# Side-chain edits in a minibinder against a bacterial PE-PGRS family protein

The target, from a bacterial PE-PGRS family protein, has this sequence: MITVNVKPGSKKGPLVQTHDDGTLTIYVPERAVDGKANEAVTKLLAAHLGVPKSRLELVSGATARVKRFRVTP

The starting design is a helical minibinder of 93 residues: SKELEERLIKFLARKLKGLSEKAVRELYNMIKEMSEKKLSVKERKKIIKEFVEKNKLSALLAIILRMFAVAEDPADYLMRALEAREEAERRRQ

Predicted structure:
């Protein structure tokens, strides 16, 4: 289980910030209102982990800034 | 500037706890070179793998470096990472 705090519409994005507690903050330039932020976050998380996007499952937070993902076999 | 370079080096040292100052400076120069010479993702991954092996980095620390291989501009990515960290620190004060 991976907890991600999303910062949409950010000039700092694309960017993955790691924290000591094991959570991530992911900055994406896509705005939440454009409806493309979730896919941008998933793409960036996959790149960070070095796994294909198909191995990531959004478990919770589809409409929230705090999202939880699981890496599937 | 030299002040910015020292801030970037200190930022990397905090992220990669346990590395010598010499190794951290080597990493900084590698990231700059990736951008300056426009190295491909494949070339960047090779250089990072060699750095990880040479310095015996743990899997957790090696993951931190992965984004420099795939970022559009590794040096710019490092700059943005420093900026995000410094902004977060200012908000807590």
């Amino acid at each position: 289980m991976i907890t991600v705090n999303v910062k949409p519409g950010s000039k700092k994005g694309p960017l993955v910030q790691t924290h000591d507690d094991g959570t991530l903050t992911i900055y994406v330039p896509e705005r939440a209102v454009d409806g493309k932020a979730n896919e941008a976050v998933t793409k960036l998380l996959a790149a960070h982990l070095g796994v294909p996007k198909s191995r990531l499952e959004l478990v919770s937070g589809a409409t929230a800034r705090v999202k939880r993902f699981r890496v599937t076999p | 500037s030299k002040e910015l370079e020292e801030r970037l080096i200190k930022f990397l040292a905090r992220k990669l706890k346990g590395l010598s100052e010499k190794a951290v400076r080597e990493l900084y120069n590698m990231i700059k070179e990736m951008s300056e010479k426009k190295l491909s993702v494949k070339e960047r991954k090779k250089i990072i793998k060699e750095f990880v092996e040479k310095n015996k980095l743990s899997a957790l620390l090696a993951i931190i470096l992965r984004m420099f291989a795939v970022a559009e501009d590794p040096a710019d990515y490092l700059m943005r990472a420093l900026e995000a960290r410094e902004e977060a620190e200012r908000r807590r004060q």

The site has two main parts. One is a strand surface formed by target Leu15 through Thr18 and Tyr27, bordered by the loop from Lys11 to Pro14 and by Asp20. The other is the end of a target helix, carrying Leu44, Ala47, His48 and Leu49 and leading into Gly50. At the start, the binder's fourth helix meets this helix end, its fifth helix lies against the strands and loop, and its first helix reaches target Thr18.

All structures and binding outcomes here are predictions from modeled complexes, not measurements. Each edit is made on the best design so far, called the working design, and is judged against it.

Design 1. Predicted affinity following p.Met67Leu turns out far lower. Binder Met67, on the fourth helix, rests against target His48, whereas the leucine variant cannot be placed on the target with confidence. Both side chains are hydrophobic, so shape is the likely issue: leucine is shorter and branched, and may not reach where flexible methionine does. Met67 stays.

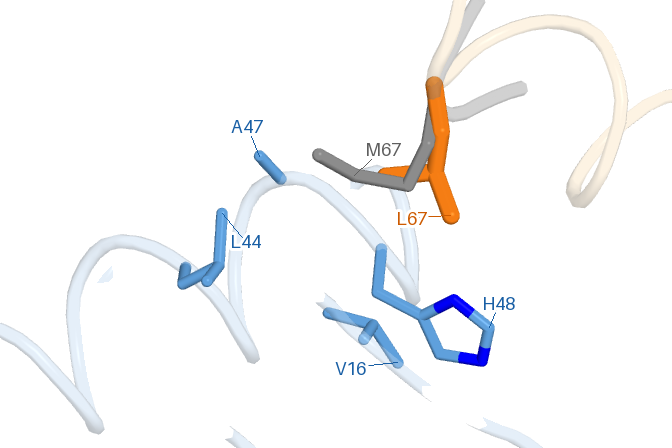
The p.Met67Leu edit is shown with the old side chain in gray, the new one in orange, and target Val16, Leu44, Ala47 and His48 in blue. Each close-up shows one of several predicted models, with close polar atoms joined by dashes; the description keeps to bonds found in a majority of the models.

Design 2. The p.Ala81Trp edit compromises modeled affinity for the target. On the binder's fifth helix, Ala81 only grazes target Leu15, while tryptophan sits firmly against it. Binder Ala84 also gains a contact with target Gln17, and binder Arg85 a hydrogen bond to the target Thr18 backbone. However, binder Lys15 loses its hydrogen bonds to that threonine, and binder Arg66 leaves target Gly50. The bulky ring may shift the binder at a cost that outweighs the new contacts, and alanine is retained.

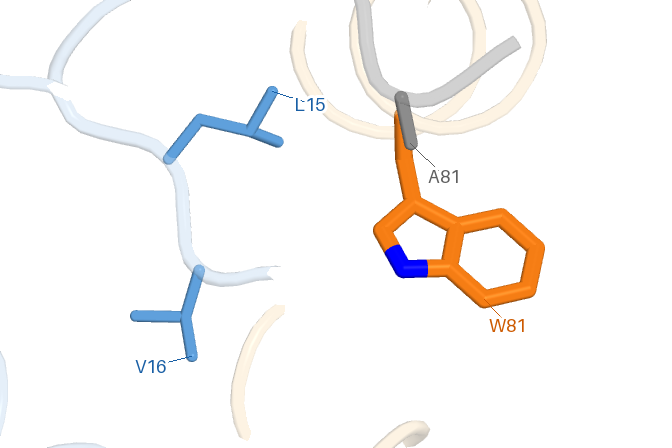
The p.Ala81Trp edit is shown beside target Leu15 and Val16.

Design 3. As a result of p.Arg80His, predicted affinity decreases sharply. Binder Arg80, on the fifth helix, lies against target Lys12 and hydrogen-bonds to the backbone of target Lys12 and Pro14. With histidine, no reliable complex emerges. Arginine carries several hydrogen-bond donors at the end of a long chain, which suits a loop's exposed carbonyls, and histidine probably lacks the reach. The edit is dropped.

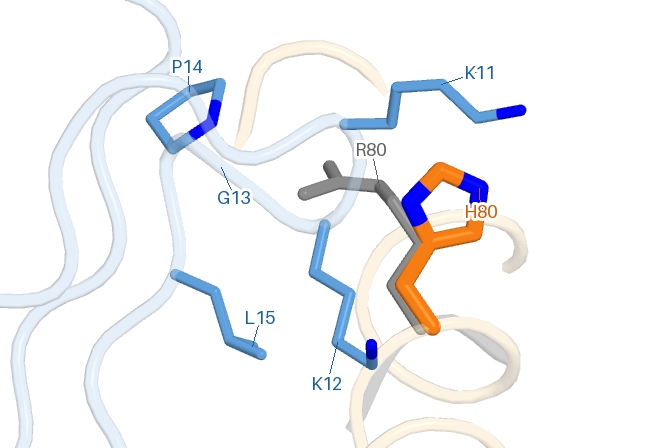
The p.Arg80His variant is laid onto the earlier design's pose, beside target Lys11 through Leu15.

Design 4. Applied to this binder, p.Ala84Val is predicted to be beneficial for binding. Binder Ala84, a turn along the fifth helix from Arg80, touches target Lys12 and Tyr27. Valine keeps both and adds target Leu15 and Gln17. Its extra methyl groups appear to fill a shallow hollow, a reminder that even polar residues such as lysine and glutamine offer carbon surfaces for packing. Val84 joins the working design.

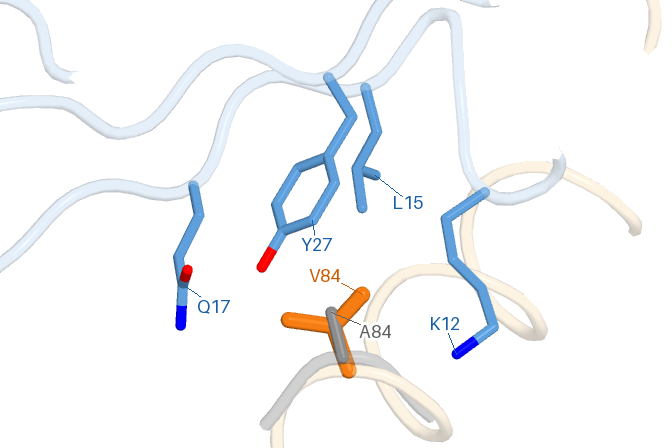
The p.Ala84Val edit is shown among target Lys12, Leu15, Gln17 and Tyr27.

Design 5. The predicted outcome for p.Tyr77Met, compared with the working design, is a large loss. Binder Tyr77, on the fifth helix, both presses on target Leu15 and hydrogen-bonds to the backbone of target Val16. The methionine variant has no dependable placement. Methionine offers hydrophobic surface but neither a rigid ring nor a hydroxyl, so it probably cannot hold the strand in the same way. Tyr77 stays.

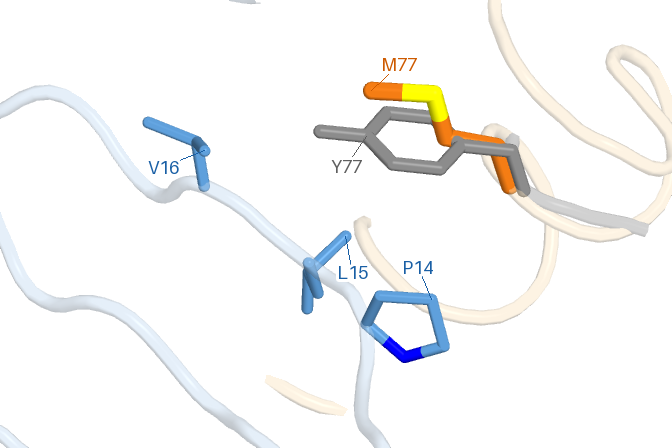
The p.Tyr77Met variant is overlaid on the earlier design's pose, with target Pro14, Leu15 and Val16.

Design 6. Computed affinity following p.Ile63Met turns out higher. On the binder's fourth helix, Ile63 contacts target His48, while methionine contacts target Leu49 instead. Binder Arg66 gives up its own contact with that leucine. A longer, unbranched side chain plausibly settles more comfortably against this hydrophobic end of the target helix. Met63 is carried forward with Val84.

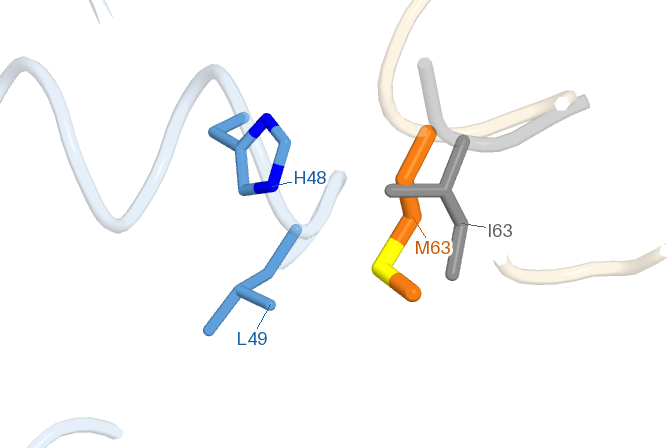
The p.Ile63Met edit is shown next to target His48 and Leu49.

Design 7. The p.Arg85Asp edit boosts predicted affinity for the target. At this position on the binder's fifth helix, neither residue makes a lasting contact with the target. Neighboring Val84 picks up the target Gln17 contact also seen in design 4, which suggests that it comes and goes between models. Reversing the charge might suit the lysine-bearing target loop, but the contacts do not clearly explain the gain. Asp85 joins Met63 and Val84 in the working design.

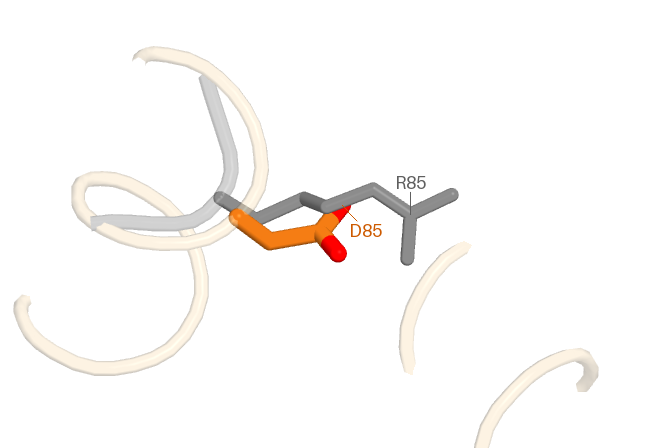
The p.Arg85Asp edit is shown with no target residue close enough to draw.

Design 8. As a result of p.Val84Ser, modeled affinity decreases steeply. Binder Val84 nestles among target Lys12, Leu15, Gln17 and Tyr27. Serine trades that packing for hydrogen bonds to the last two, and binder Met63 adds a contact with target His48. New hydrogen bonds need not be a net gain, because polar groups must give up water to form them. Here they apparently fail to repay the lost packing, and Val84 stays.

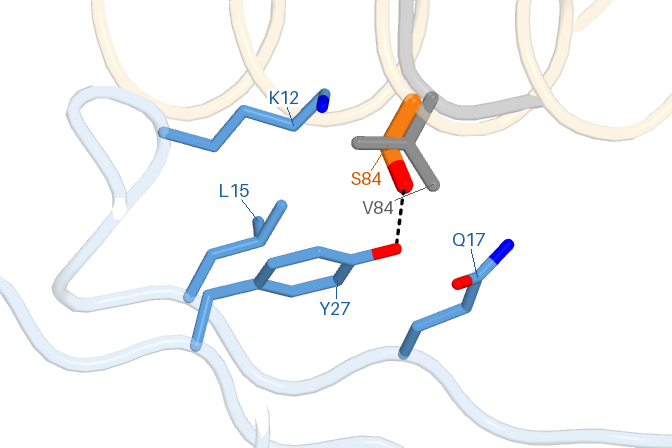
The p.Val84Ser edit is shown with target Lys12, Leu15, Gln17 and Tyr27.

Design 9. Applied to the working design, p.Ile64Phe is predicted to be roughly neutral for binding. Binder Ile64, on the fourth helix, leans on target Thr18, whereas phenylalanine only brushes target His48. Since the exchange makes little difference, this packing against the threonine probably contributes little. The working design keeps Ile64.

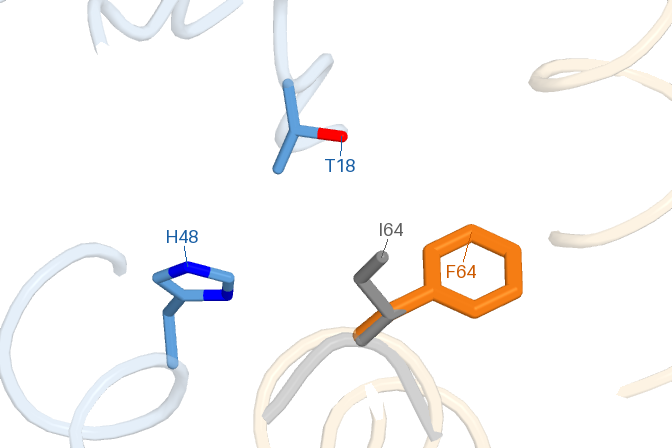
The p.Ile64Phe edit is shown near target Thr18 and His48.

Design 10. The computed outcome for p.Ser58Asp, set against the working design, is a wash. Binder position 58 lies in a loop, where neither serine nor aspartate engages the target consistently. Binder Met63 gains a contact with target His48, to no evident benefit. The added charge presumably stays in solvent, and the edit is not carried forward.

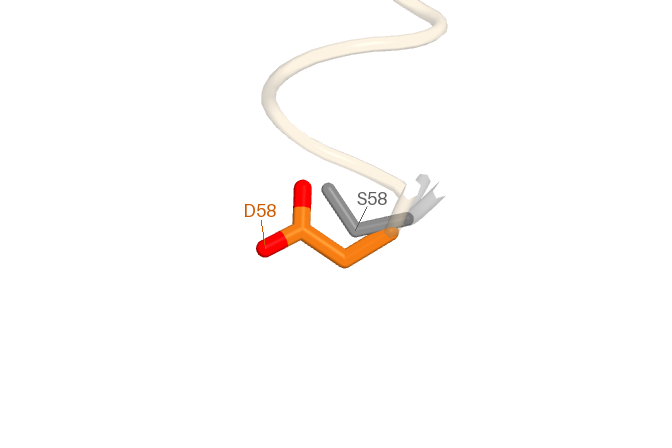
The p.Ser58Asp edit is shown without target residues, as none lies near enough.

Design 11. Predicted affinity following p.Met67Gln turns out much lower. In the working design, binder Met67 fits against target Val16, Leu44 and His48, spanning strand and helix. Glutamine keeps only the histidine contact and adds a hydrogen bond to it. Elsewhere, binder Met63 also touches that histidine, and binder Lys17 loses a salt bridge with target Asp20. Glutamine is close to methionine in length, so the likely problem is a polar amide at a hydrophobic patch. Met67 is kept.

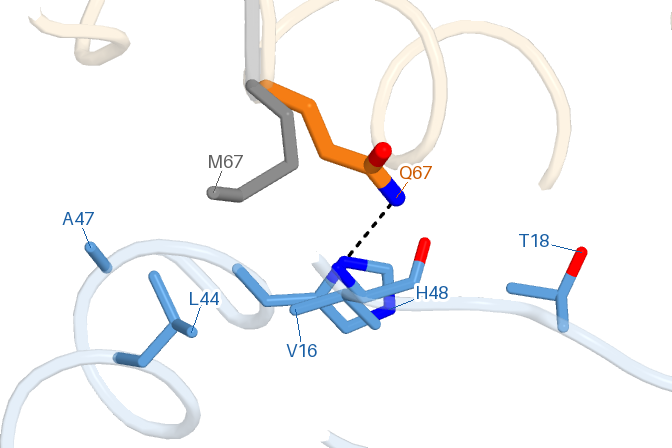
The p.Met67Gln edit is shown with target Val16, Thr18, Leu44, Ala47 and His48.

Design 12. The p.Val84Arg edit severely compromises expected affinity. Binder Val84 fits among target Lys12, Leu15, Gln17 and Tyr27, but the arginine variant yields no trustworthy complex from which to read contacts. Arginine is probably too large for this hollow, and it would bring a positive charge close to the target lysine. Valine remains.

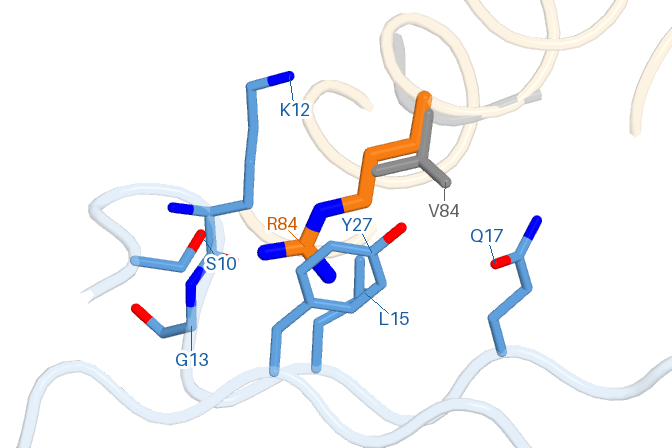
The p.Val84Arg variant is laid onto the earlier design's pose, with target residues including Lys12, Leu15, Gln17 and Tyr27.

Design 13. As a result of p.Arg80Thr, computed affinity decreases greatly. Threonine still touches target Lys12, but the hydrogen bonds from binder Arg80 to the backbone of target Lys12 and Pro14 are gone. A new contact between binder Met67 and target Ala47 does not compensate. Taken with the histidine variant, this suggests that reaching the loop backbone is the main job of this position. Arg80 stays.

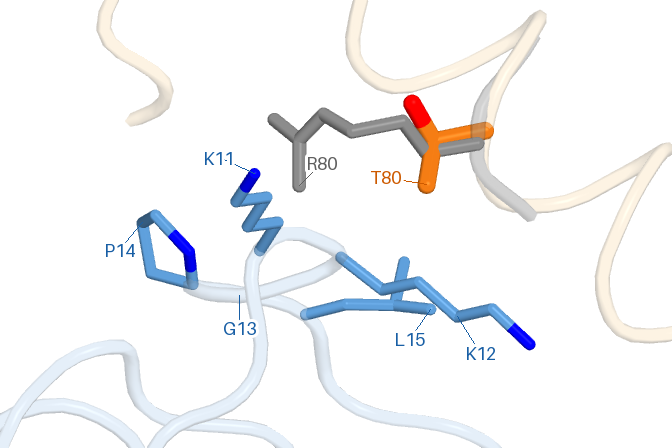
The p.Arg80Thr edit is shown alongside target Lys11 through Leu15.

Design 14. Applied to this binder, p.Met63Leu is predicted to be strongly detrimental to binding. Both side chains contact target Leu49, and the visible difference lies elsewhere, as binder Val84 loses touch with target Gln17. That hardly explains so large a drop. Because methionine outranks both isoleucine and leucine here, an unbranched chain may simply fit better. Met63 is retained.

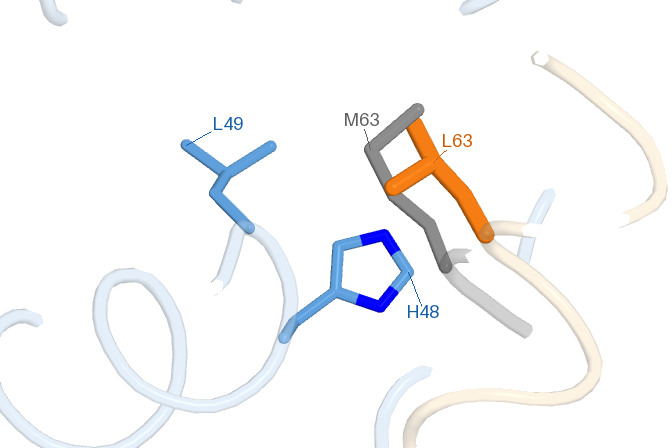
The p.Met63Leu edit is shown beside target His48 and Leu49.

Design 15. The modeled outcome for p.Tyr77Ala, relative to the working design, is a heavy loss. Alanine removes nearly all of binder Tyr77's side chain, which meets target Leu15 and the Val16 backbone, and the binder's position becomes uncertain. Both a small and a long nonpolar replacement fare badly, pointing to a need for the ring, its hydroxyl or both. These variants cannot separate the two, and tyrosine is kept.

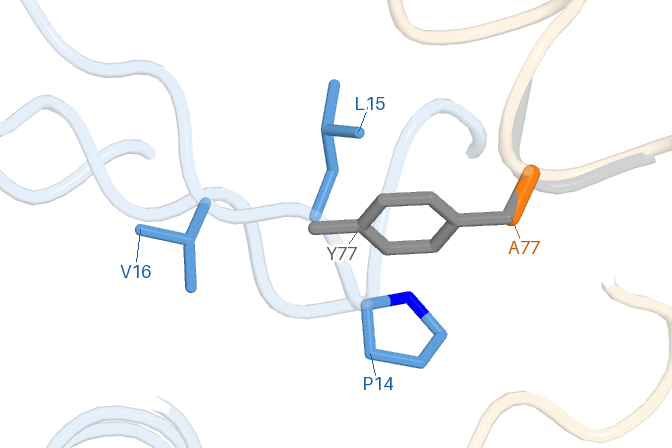
The p.Tyr77Ala variant is superimposed on the earlier design's pose, near target Pro14, Leu15 and Val16.

Design 16. Expected affinity following p.Met67Arg turns out far lower. Where binder Met67 lies against target Val16, Leu44 and His48, arginine gives no convincing bound arrangement. Burying a large charged group against valine and leucine is likely to be costly. Together with the leucine and glutamine variants, this implies that both shape and nonpolar character matter. Met67 stays.

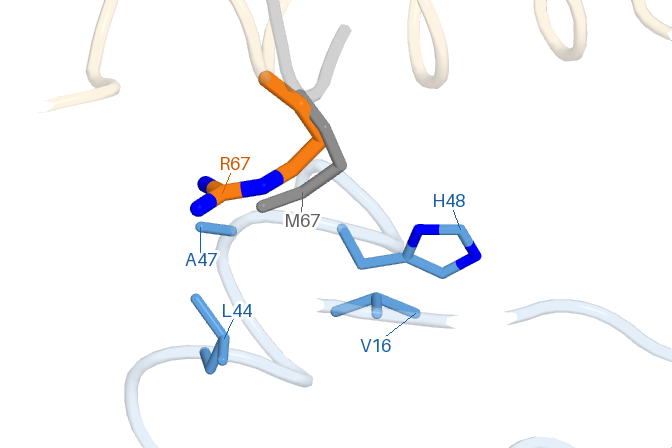
The p.Met67Arg edit is shown among target Val16, Leu44, Ala47 and His48.

Design 17. The p.Arg66Ser edit compromises predicted affinity. Binder Arg66, on the fourth helix, hydrogen-bonds to the backbone of target His48 and rests on target Gly50, while serine only skims target Ala47 and His48. The last turn of a helix exposes carbonyls that suit a positively charged donor, and serine is probably too short to reach them. Arg66 is retained.

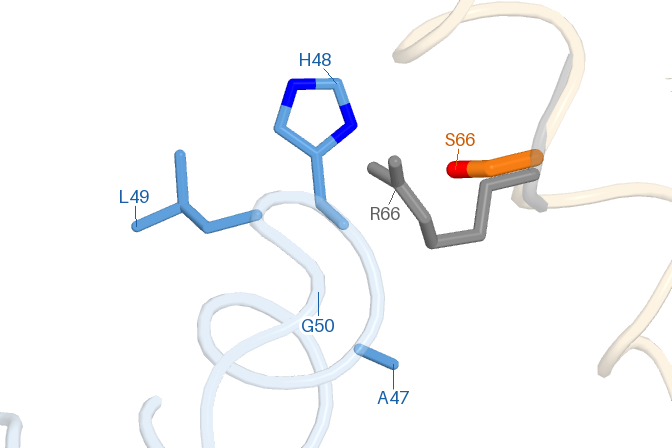
The p.Arg66Ser edit is shown next to target Ala47 through Gly50.

Design 18. With p.Ile64Tyr, modeled affinity holds about level. Tyrosine lies against target Thr18, as binder Ile64 does. Isoleucine, phenylalanine and tyrosine all perform similarly, so this position seems to have room for a ring without rewarding one. The working design is unchanged.

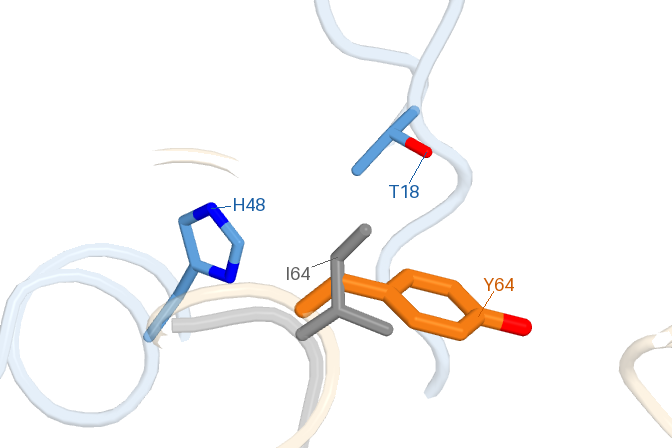
The p.Ile64Tyr edit is shown with target Thr18 and His48.

The best overall is design 7, which carries p.Ile63Met + p.Ala84Val + p.Arg85Asp. Its interface is modeled with confidence, and it is predicted to bind far better than the starting design.

Its sequence is: SKELEERLIKFLARKLKGLSEKAVRELYNMIKEMSEKKLSVKERKKIIKEFVEKNKLSALLAMILRMFAVAEDPADYLMRALEVDEEAERRRQ

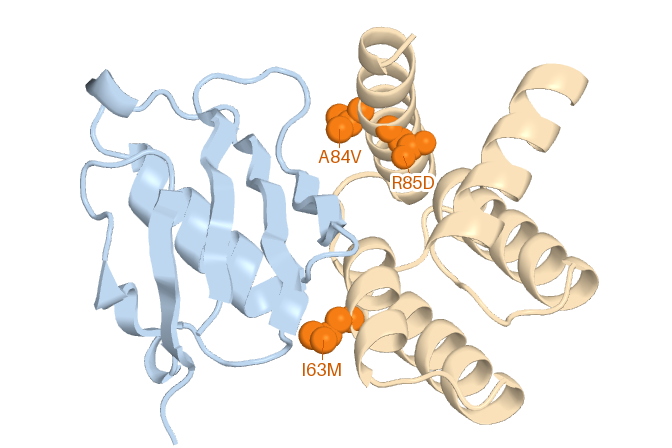
The whole final complex is shown with the target in pale blue, the binder in pale orange, and the side chains that differ from the start as orange spheres.

Against the target's strands and loop, the predictions favor three anchors on the binder's fifth helix. Tyr77 combines an aromatic ring with a hydrogen bond to the target Val16 backbone, Arg80 supplies a long donor for the backbone of target Lys12 and Pro14, and Val84 puts a compact nonpolar group among target Lys12, Leu15, Gln17 and Tyr27. Aspartate is preferred to arginine at binder position 85, though it has no stable partner on the target.

At the target helix, the predictions favor flexible, unbranched hydrophobic side chains, with binder Met63 on target Leu49 and binder Met67 across target Val16, Leu44 and His48. Beside them, binder Arg66 reaches the target His48 backbone. Binder Lys15, Lys17 and Glu87 add polar contacts with target Thr18, Asp20 and Lys12, respectively, although no edit tests them directly, and binder positions 58 and 64 tolerate the changes tried.

The predictions argue against shortening the binder side chains at 66, 77 and 80, branching at 63 or 67, placing polar or charged groups at 67 or 84, and adding a bulky ring at 81. They favor a binder that fills the target's nonpolar patches with closely fitting shapes while keeping its hydrogen bonds to the exposed backbone.